# Mutating an antibody Fv against an AraC/XylS-type domain

The target is an HTH araC/xylS-type domain-containing protein from a Bacteroidota bacterium.

Target sequence: MKPSKHEHDLVLKAIIEHYTSTQFTAQRLAEIIGITEKRLNDICHTHFGKTPARLIQNYRIQRALEYHAEMGEENFNCILVGFDNHRRYVTALKKYRSTLKQ

Starting Fv, numbered sequentially along each chain: VH: DVQLQESGPGLVKPSQSLSLTCSVTGYSITSDNFNSWIRQFPGNKLEWMGYIGFNGGTAFNPSLKSRFSITRDTSKNQFFLKLNSVTTEDTATYYCTRRSIDRSGWDFWGQGTSVTVSS VL: DIQLTQTTSSLSASLGDRVTISCRASQDLDLLLNWYQQKPDGTVKLLIYYASLLASGVPSRFTASGSGRDYSLAISNLEQEDIATYFCQQSVLPPYTFGGGTKLEIK

In silico complex, binder last:
């Protein structure tokens, strides 16, 4: 079944609404909007050129960069944007920043 | 209901400082929001000037950083711009606006206040 | 700084028409692209955030799409109230920048 504009928008809305939960994963995203993970992968590849996990991670990092500007990087706790593991957060941040320089 | 309103002088002389106030109702400037100044030049070009965030941290357009500051008075729910050493190139309509940390769009804008820099 | 180009500075259309306004970025915006409507009296309203999501109170005849560097806003069933200038704006990196605007006139 082809992705629809409605499903495309549901993915984005779910990310915006739920990204701060450390329990929010690509699997949970699919559950929230009522589709399979396979369908979620198809939607994300077709419309965004990324995996659902990458979309979620990127959104979390984008929000974290605004917290850094607001409170200073040393005062920021990555749990505020849904990371429960600091090492994973640092890896994701470094990856995101390298993508922006391209 | 959310409302932002700009106030301040409409005419400023070159080399002086421009000071504007944004008065906010309907939300607290200390909530999860970025409160911003955006200006529009003659000819319609929009320029983001900077913001003051919910904890009082600031970010500024690099083109303005040495001349521009944002402060706030949380007890009056107001935030302010100050632009030093103005020239005629600072003639613009000045808007205050806000967005939440969770969304990327500036969803509430003031009506704008016209400022002319002229001798 | 991220540059946003709206190659069409003005366009004219009839009531009931469909128009499309384009915005091209100097780099990948990762969906952090918004659209604003500025009425002739100077009032500014958010139309679209996160590339395609309608802001509160915006009629469904406004639609938007895009990814990467290329984004568009479509307005169908043009109404008199749609006379405005439309701006794209990126939220990837400070300074947050705007496109040059596209002025819509209805003949």
């Amino acid at each position: 079944m082809k992705p629809s504009k409605h499903e495309h928008d549901l993915v984005l809305k779910a990310i915006i609404e739920h990204y701060t939960s450390t329990q929010f994963t690509a699997q949970r995203l699919a559950e929230i909007i009522g589709i399979t993970e396979k369908r979620l992968n198809d939607i994300c590849h077709t419309h965004f050129g990324k995996t659902p996990a990458r979309l979620i991670q990127n959104y979390r990092i984008q929000r974290a960069l605004e917290y850094h500007a607001e409170m200073g990087e040393e005062n920021f706790n990555c749990i505020l944007v849904g990371f429960d593991n600091h090492r994973r957060y640092v890896t994701a941040l470094k990856k995101y920043r390298s993508t922006l320089k391209q | 209901d959310v409302q932002l309103q700009e106030s301040g002088p409409g005419l400023v002389k070159p080399s002086q400082s421009l000071s504007l106030t944004c008065s906010v109702t309907g939300y607290s400037i200390t909530s999860d929001n970025f409160n911003s100044w955006i200006r529009q030049f003659p000819g319609n070009k929009l320029e983001w000037m900077g913001y003051i965030g919910f904890n009082g941290g600031t970010a500024f357009n690099p083109s303005l950083k040495s001349r521009f500051s944002i402060t706030r008075d949380t007890s009056k729910n107001q935030f302010f711009l100050k632009l030093n050493s103005v020239t005629t190139e600072d003639t613009a309509t000045y808007y205050c606006t806000r967005r939440s940390i969770d969304r990327s769009g500036w969803d509430f804008w003031g009506q704008g206040t016209s400022v002319t820099v002229s001798s | 700084d991220i540059q946003l180009t709206q190659t069409t500075s003005s366009l004219s259309a009839s009531l009931g028409d469909r128009v499309t306004i384009s915005c091209r970025a100097s780099q990948d915006l990762d969906l952090l692209l918004n659209w604003y409507q500025q009425k002739p009296d100077g009032t500014v309203k958010l139309l679209i955030y996160y590339a395609s999501l309608l802001a509160s109170g915006v009629p469904s005849r406004f639609t938007a799409s895009g990814s990467g560097r290329d984004y568009s806003l479509a307005i169908s069933n043009l109404e008199q109230e749609d006379i405005a200038t439309y701006f794209c704006q990126q939220s990837v990196l400070p300074p947050y920048t705007f496109g040059g605007g596209t002025k819509l006139e209805i003949k």

All structures and binding changes here are computed predictions, not measurements.

## Round 1: heavy-chain I101F, light-chain S52A

In CDR-H3, I101 touches target Y67 and makes a backbone hydrogen bond to R63. In CDR-L2, S52 hydrogen-bonds to target D9. The pair is predicted to stabilize the complex and becomes the parent.

F101 lies against target R63, E66 and Y67, while A52's backbone bonds to target K5. The broad ring may cover that helix better, though either mutation could be responsible.

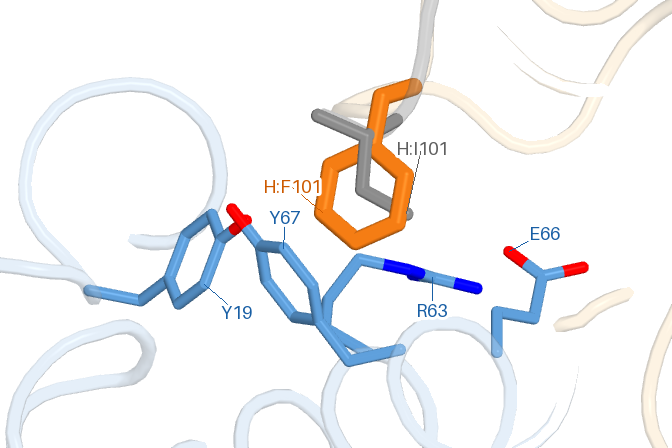
Heavy-chain I101F near target Y19, R63, E66 and Y67, with the old side chain gray, the new one orange and the target blue. Only one of the repeated predictions is pictured each time, with dashes for its possible hydrogen bonds; only those that persist from model to model count as bonds in the text.

## Round 2: heavy-chain N55H/F101M

N55, in CDR-H2, rests on target E70 and bonds to it through the backbone; F101 covers target R63, E66 and Y67. These mutations leave an about equally good predicted binder, so the parent stays.

H55 adds a hydrogen bond to E70, and M101 loses E66. The effects may cancel, or both may be small.

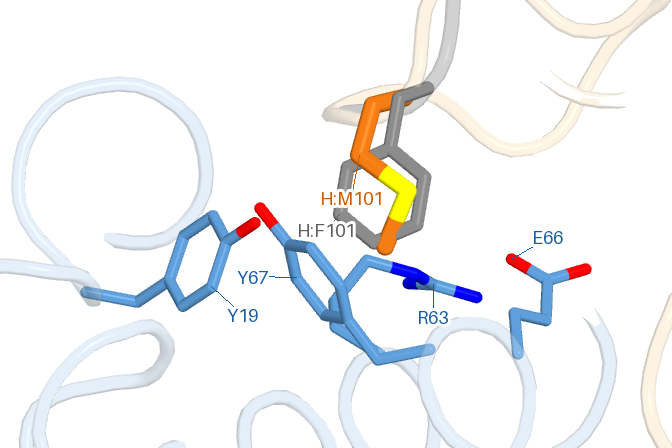
Heavy-chain F101M with target Y19, R63, E66 and Y67.

## Round 3: heavy-chain F54I, light-chain Y96N

F54 grazes target Y67 and E70, and light-chain Y96, in CDR-L3, hydrogen-bonds to target E66. The pair weakens predicted binding and is dropped.

I54 engages E70 but not Y67, and N96 makes no lasting contact. Smaller side chains may fall short at either site.

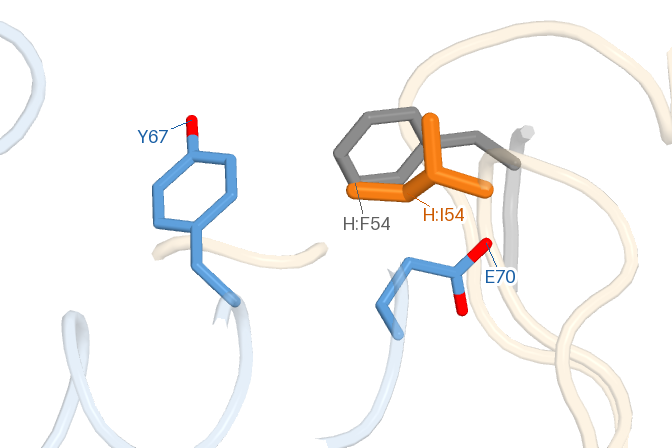
Heavy-chain F54I beside target Y67 and E70.

## Round 4: heavy-chain N55R/F101R

N55 contacts target E70, and F101 spans target R63, E66 and Y67. When both become arginine, predicted binding holds roughly steady, and the parent remains.

R55 keeps the same E70 contacts, suggesting that the backbone matters most here. R101 touches and hydrogen-bonds to Y67, perhaps offsetting its narrower coverage.

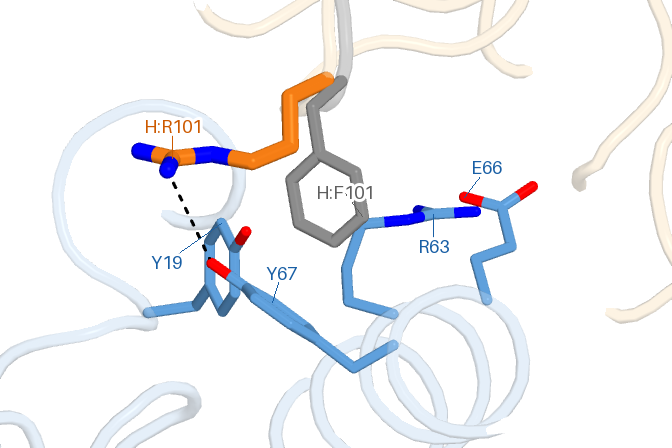
Heavy-chain F101R with target Y19, R63, E66 and Y67.

## Round 5: heavy-chain Y51F/G56L

In CDR-H2, Y51 brushes target E66 and A69, and G56's backbone bonds to target E70. The modelled complex is destabilized, so neither mutation is kept.

F51 only skims A69, and L56 loses the E70 bond. Glycine may permit a loop shape that leucine resists.

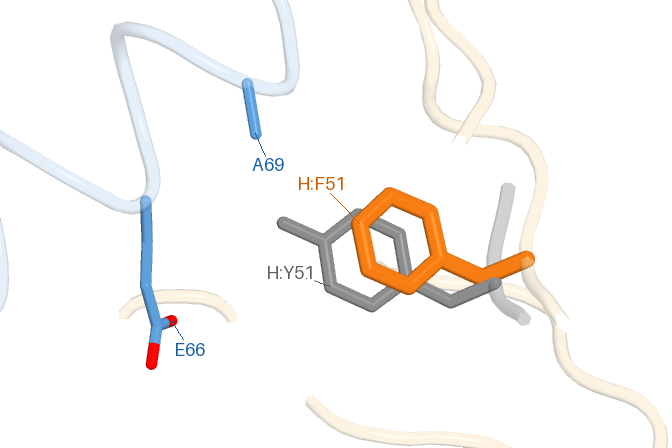
Heavy-chain Y51F near target E66 and A69.

## Round 6: light-chain S91I/L93M

In CDR-L3, S91 lightly touches target Q62, and L93 leans on target L100. The result is a far weaker predicted binder, which is discarded.

Neither new residue holds a target contact, and heavy-chain F34 loses target E66. Branched isoleucine may crowd the loop and shift the neighboring heavy chain.

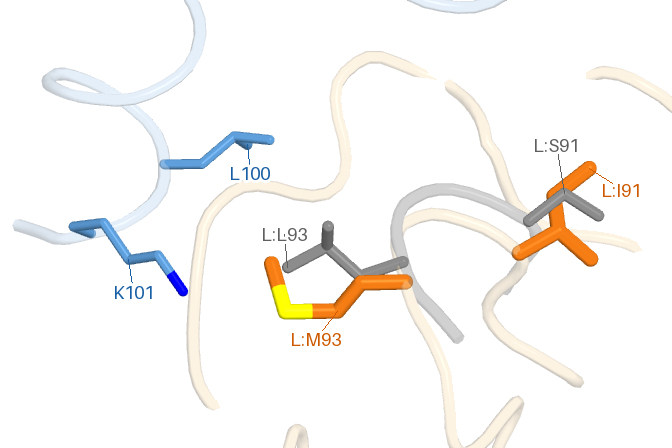
Light-chain S91I/L93M with target L100 and K101.

## Round 7: heavy-chain T58D, light-chain L93A

T58 sits at the edge of target A69, and L93 meets target L100. The mutations weaken computed binding and are set aside.

Both contacts disappear. Alanine is probably too short to reach L100, and aspartate may be unwelcome near the target's acidic E66 and E70.

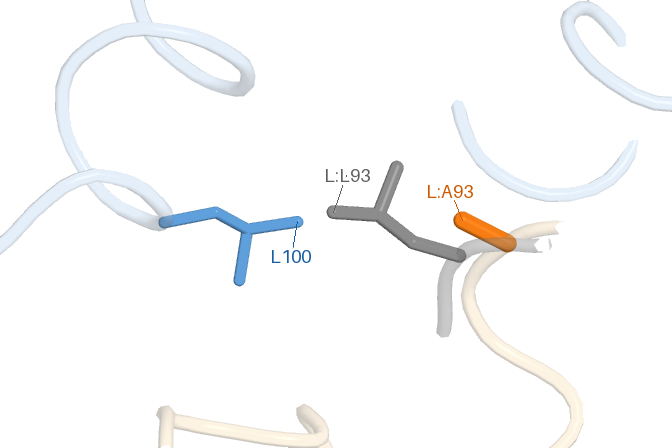
Light-chain L93A and target L100.

## Round 8: heavy-chain F101L, light-chain Y96R

F101 covers target R63, E66 and Y67, while light-chain Y96 bonds to E66. With both replaced, predicted binding declines, and the parent stands.

R96 forms a salt bridge with E66, but L101 loses R63 and heavy-chain F34 loses E66. The new charge pair may not repay the disturbed packing.

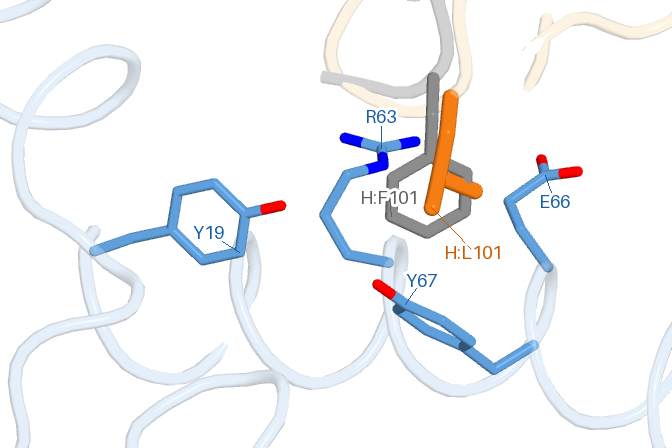
Heavy-chain F101L with target Y19, R63, E66 and Y67.

## Round 9: heavy-chain R99Y/F101L, light-chain L31K/Y96F

R99 forms a salt bridge with target E66, close to the like-charged target R63. F101 and light-chain Y96 also contact E66, and L31 rests on target F48. The set is predicted to destabilize the complex greatly and is dropped.

No reliable binding arrangement emerges, so there are no new contacts to read. Removing both polar partners of E66 is one possible cause.

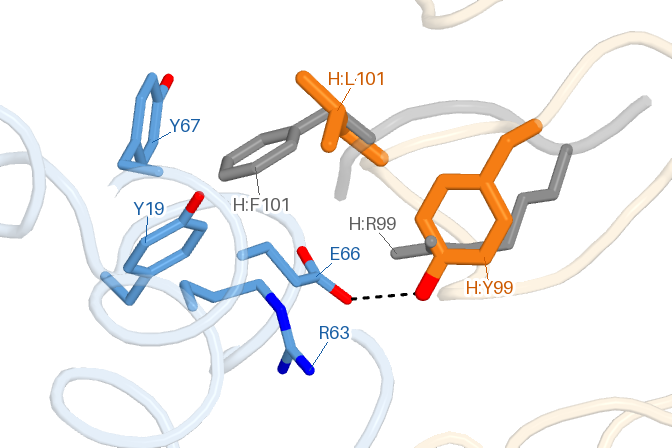
Heavy-chain R99Y/F101L with target Y19, R63, E66 and Y67.

## Round 10: heavy-chain D32K/N55A

D32, in CDR-H1, has no stable target contact, and N55 sits against target E70. The pair yields a stronger predicted binder and becomes the parent.

K32 hydrogen-bonds to target Y67, A55 preserves the E70 contacts, and heavy-chain F54 now engages E70 too. Lysine's reach and positive charge plausibly suit this acidic patch, though alanine may contribute.

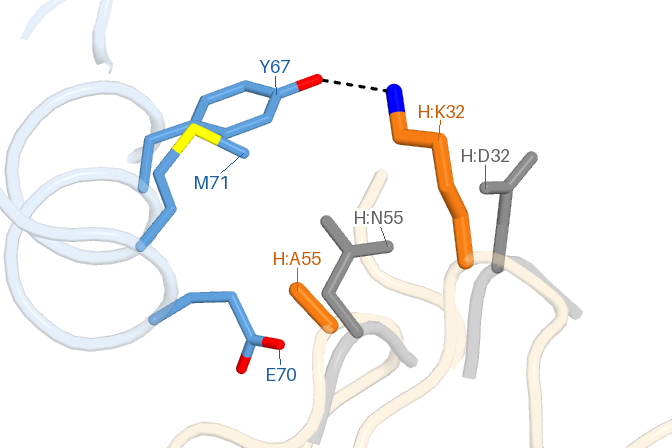
Heavy-chain D32K/N55A near target Y67, E70 and M71.

## Round 11: heavy-chain F34P/R99Y/F101K/D102M

F34, R99 and F101 all meet target E66. D102 touches and hydrogen-bonds to target Y19, and its backbone bonds to target Y59. This combination weakens predicted binding and is not kept.

Y99 still bonds to E66, and K101 forms a salt bridge with target E70. However, P34 and M102 make only glancing contact, and heavy-chain K32 and F54 lose target Y67. Those losses probably outweigh the gains.

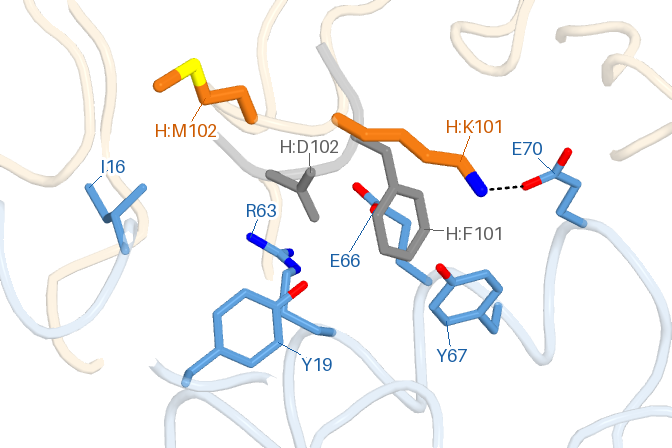
Heavy-chain F101K/D102M with target I16, Y19, R63, E66, Y67 and E70.

## Round 12: heavy-chain F54L, light-chain L53M

F54 lies against target Y67 and E70, and L53 against target D9, L12 and K13. With these mutations, modelled binding declines, leaving the parent in place.

M53 trades D9 for target I16. L54 loses Y67 and its backbone bond to E70. As with isoleucine earlier, an aliphatic side chain seems a poor substitute for the ring.

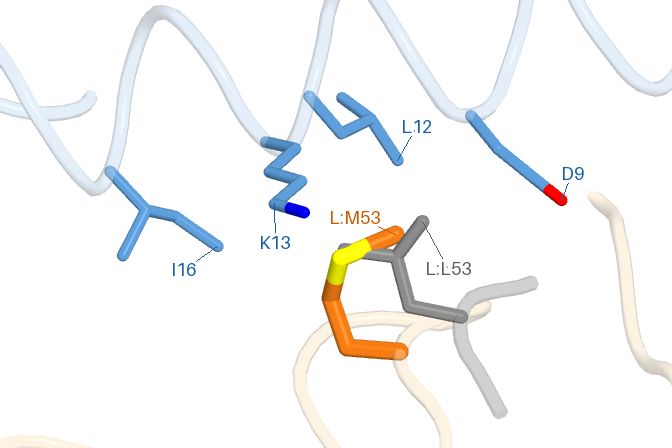
Light-chain L53M with target D9, L12, K13 and I16.

## Round 13: heavy-chain D102F, light-chain Y50F

D102 bonds to target Y19 and Y59, while Y50 nestles against target L12, I16 and Y59. The pair destabilizes the predicted complex and is dropped.

F50 retains its contacts, but F102 loses the hydrogen bonds and only skims the surface. That points tentatively to poor fit of a bulky residue at 102.

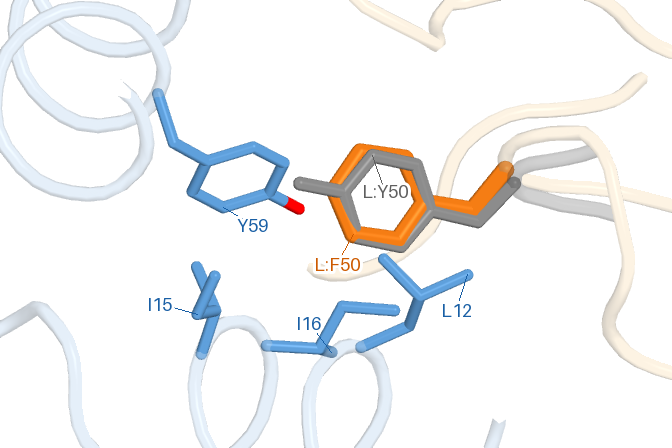
Light-chain Y50F with target L12, I15, I16 and Y59.

## Round 14: heavy-chain F54W/D102P, light-chain L32N/A51S

F54 contacts target Y67 and E70, and D102 bonds to target Y19 and Y59. L32 touches target Q62, while A51 has no lasting contact. The set gives a stronger predicted binder and becomes the parent.

W54 keeps its contacts with a larger ring. P102 fits against target Y19 and R63 and retains the backbone bond to Y59, perhaps stiffening the loop. N32 and S51 touch only lightly, and light-chain Y96 loses its bond to target E66. No single mutation can be credited.

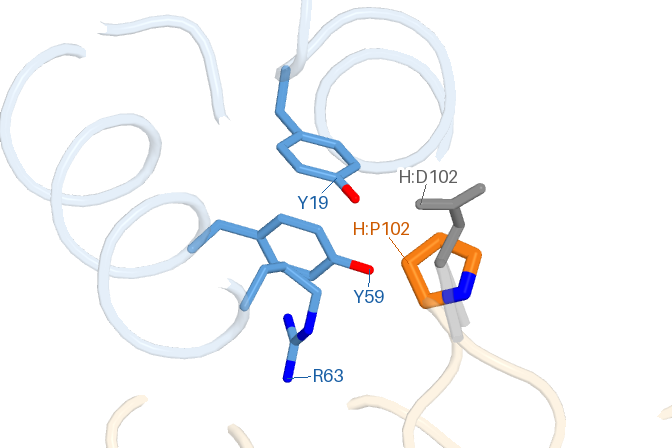
Heavy-chain D102P with target Y19, Y59 and R63.

## Round 15: heavy-chain G53N/G57P

Both CDR-H2 glycines brush target E70, and G57 also skims target A69. Replacing them sharply weakens predicted binding, so they stay.

N53 remains peripheral and P57 presses against E70, but heavy-chain W54 and A55 lose their backbone bonds to it. The loop probably needs glycine's freedom to aim those bonds.

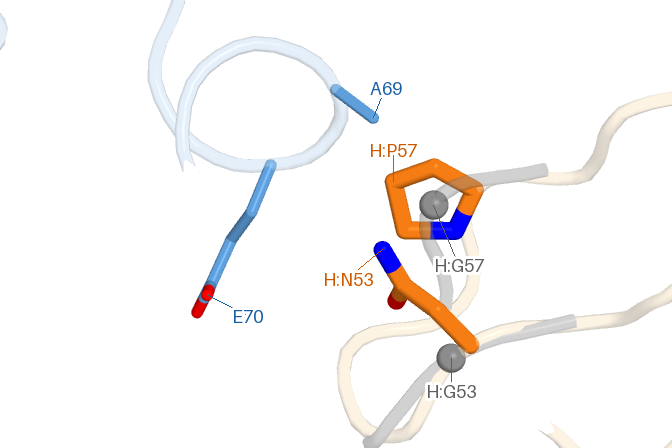
Heavy-chain G53N/G57P beside target A69 and E70.

## Round 16: heavy-chain R99V/P102E, light-chain D28E/Y50E

R99 and D28 form salt bridges with target E66 and K50, respectively. P102 contacts target Y19, Y59 and R63, and Y50 covers target L12, I16 and Y59. With all four changed, predicted binding falls steeply, and the parent stays.

The variant cannot be placed on the target with confidence. Losing the E66 bridge and putting charge on a hydrophobic patch are both plausible causes.

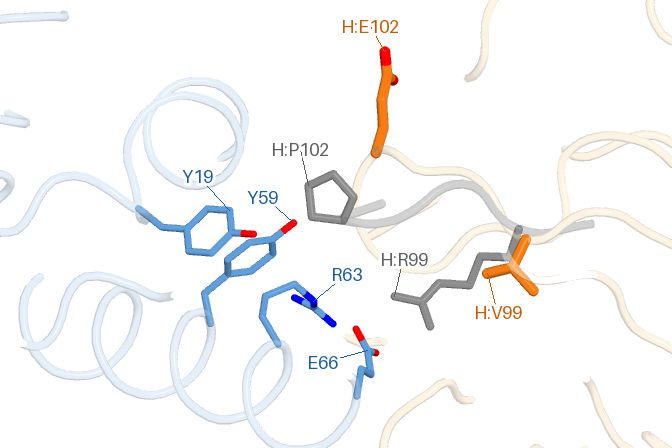
Heavy-chain R99V/P102E laid onto the parent's pose, with target Y19, Y59, R63 and E66.

## Round 17: heavy-chain F34M, light-chain Y50W

F34 rests on target E66, and Y50 on target L12, I16 and Y59. Predicted stability is essentially unchanged, so the parent is retained.

M34 keeps E66, and W50 extends its contacts to target I15. Both sites seem to accept another large, mostly nonpolar side chain.

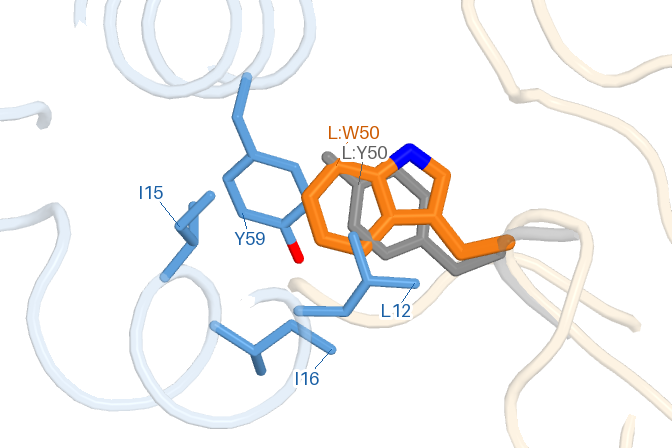
Light-chain Y50W with target L12, I15, I16 and Y59.

## Round 18: heavy-chain K32D/W54F/A55N/S104V

K32 bonds to target Y67, W54 touches Y67 and E70, and A55 holds E70. S104 has no steady partner. The outcome is a weaker predicted binder, which is not kept.

D32 and F54 both lose Y67, N55 keeps E70, and V104 only grazes target R63. The reduced hold on Y67 is a likely explanation.

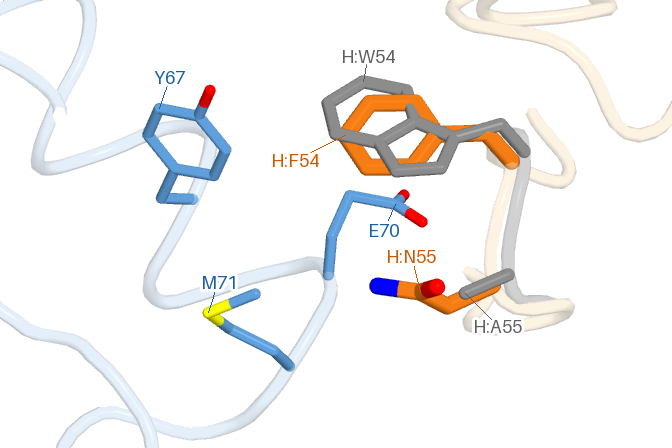
Heavy-chain W54F/A55N near target Y67, E70 and M71.

## The final design

The best design comes from round 14 and carries heavy-chain D32K/F54W/N55A/I101F/D102P and light-chain L32N/A51S/S52A. It is predicted to bind far better than the start, with a confidently modelled interface.

Final sequence: VH: DVQLQESGPGLVKPSQSLSLTCSVTGYSITSKNFNSWIRQFPGNKLEWMGYIGWAGGTAFNPSLKSRFSITRDTSKNQFFLKLNSVTTEDTATYYCTRRSFPRSGWDFWGQGTSVTVSS VL: DIQLTQTTSSLSASLGDRVTISCRASQDLDLNLNWYQQKPDGTVKLLIYYSALLASGVPSRFTASGSGRDYSLAISNLEQEDIATYFCQQSVLPPYTFGGGTKLEIK

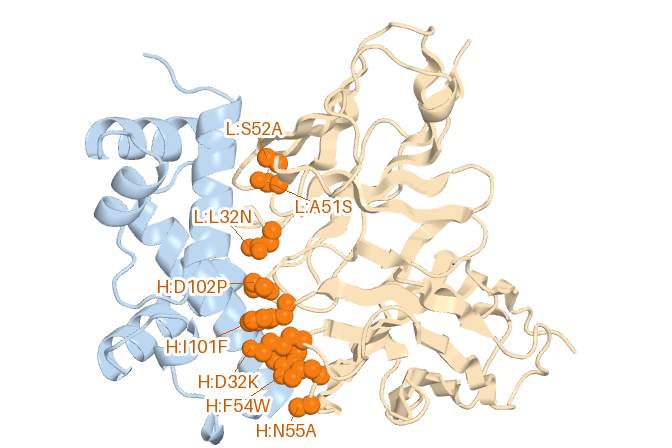
The final complex, with the target pale blue, the binder pale orange and side chains that differ from the start as orange spheres.

## What this target wants

Because mutations came in groups, these preferences are inferences. Along the target helix bearing R63, E66, Y67 and E70, the predictions favor heavy-chain aromatics at 54 and 101, lysine at 32, arginine at 99 and a large nonpolar residue at 34. Heavy-chain 55 tolerates varied side chains while its backbone bonds to E70. At heavy-chain 102, compact proline or aspartate suits target Y19 and Y59.

On the light chain, they favor an aromatic at 50 and leucine at 53 for the patch around target L12 and I16. The best design also keeps light-chain L31 on target F48, and light-chain D28 and D30 paired with target K50.

The predictions argue against replacing the CDR-H2 glycines, using aliphatic residues at heavy-chain 54, adding bulk at heavy-chain 102, or remodeling light-chain 91 and 93 together. They also discourage trading established packing for a new salt bridge.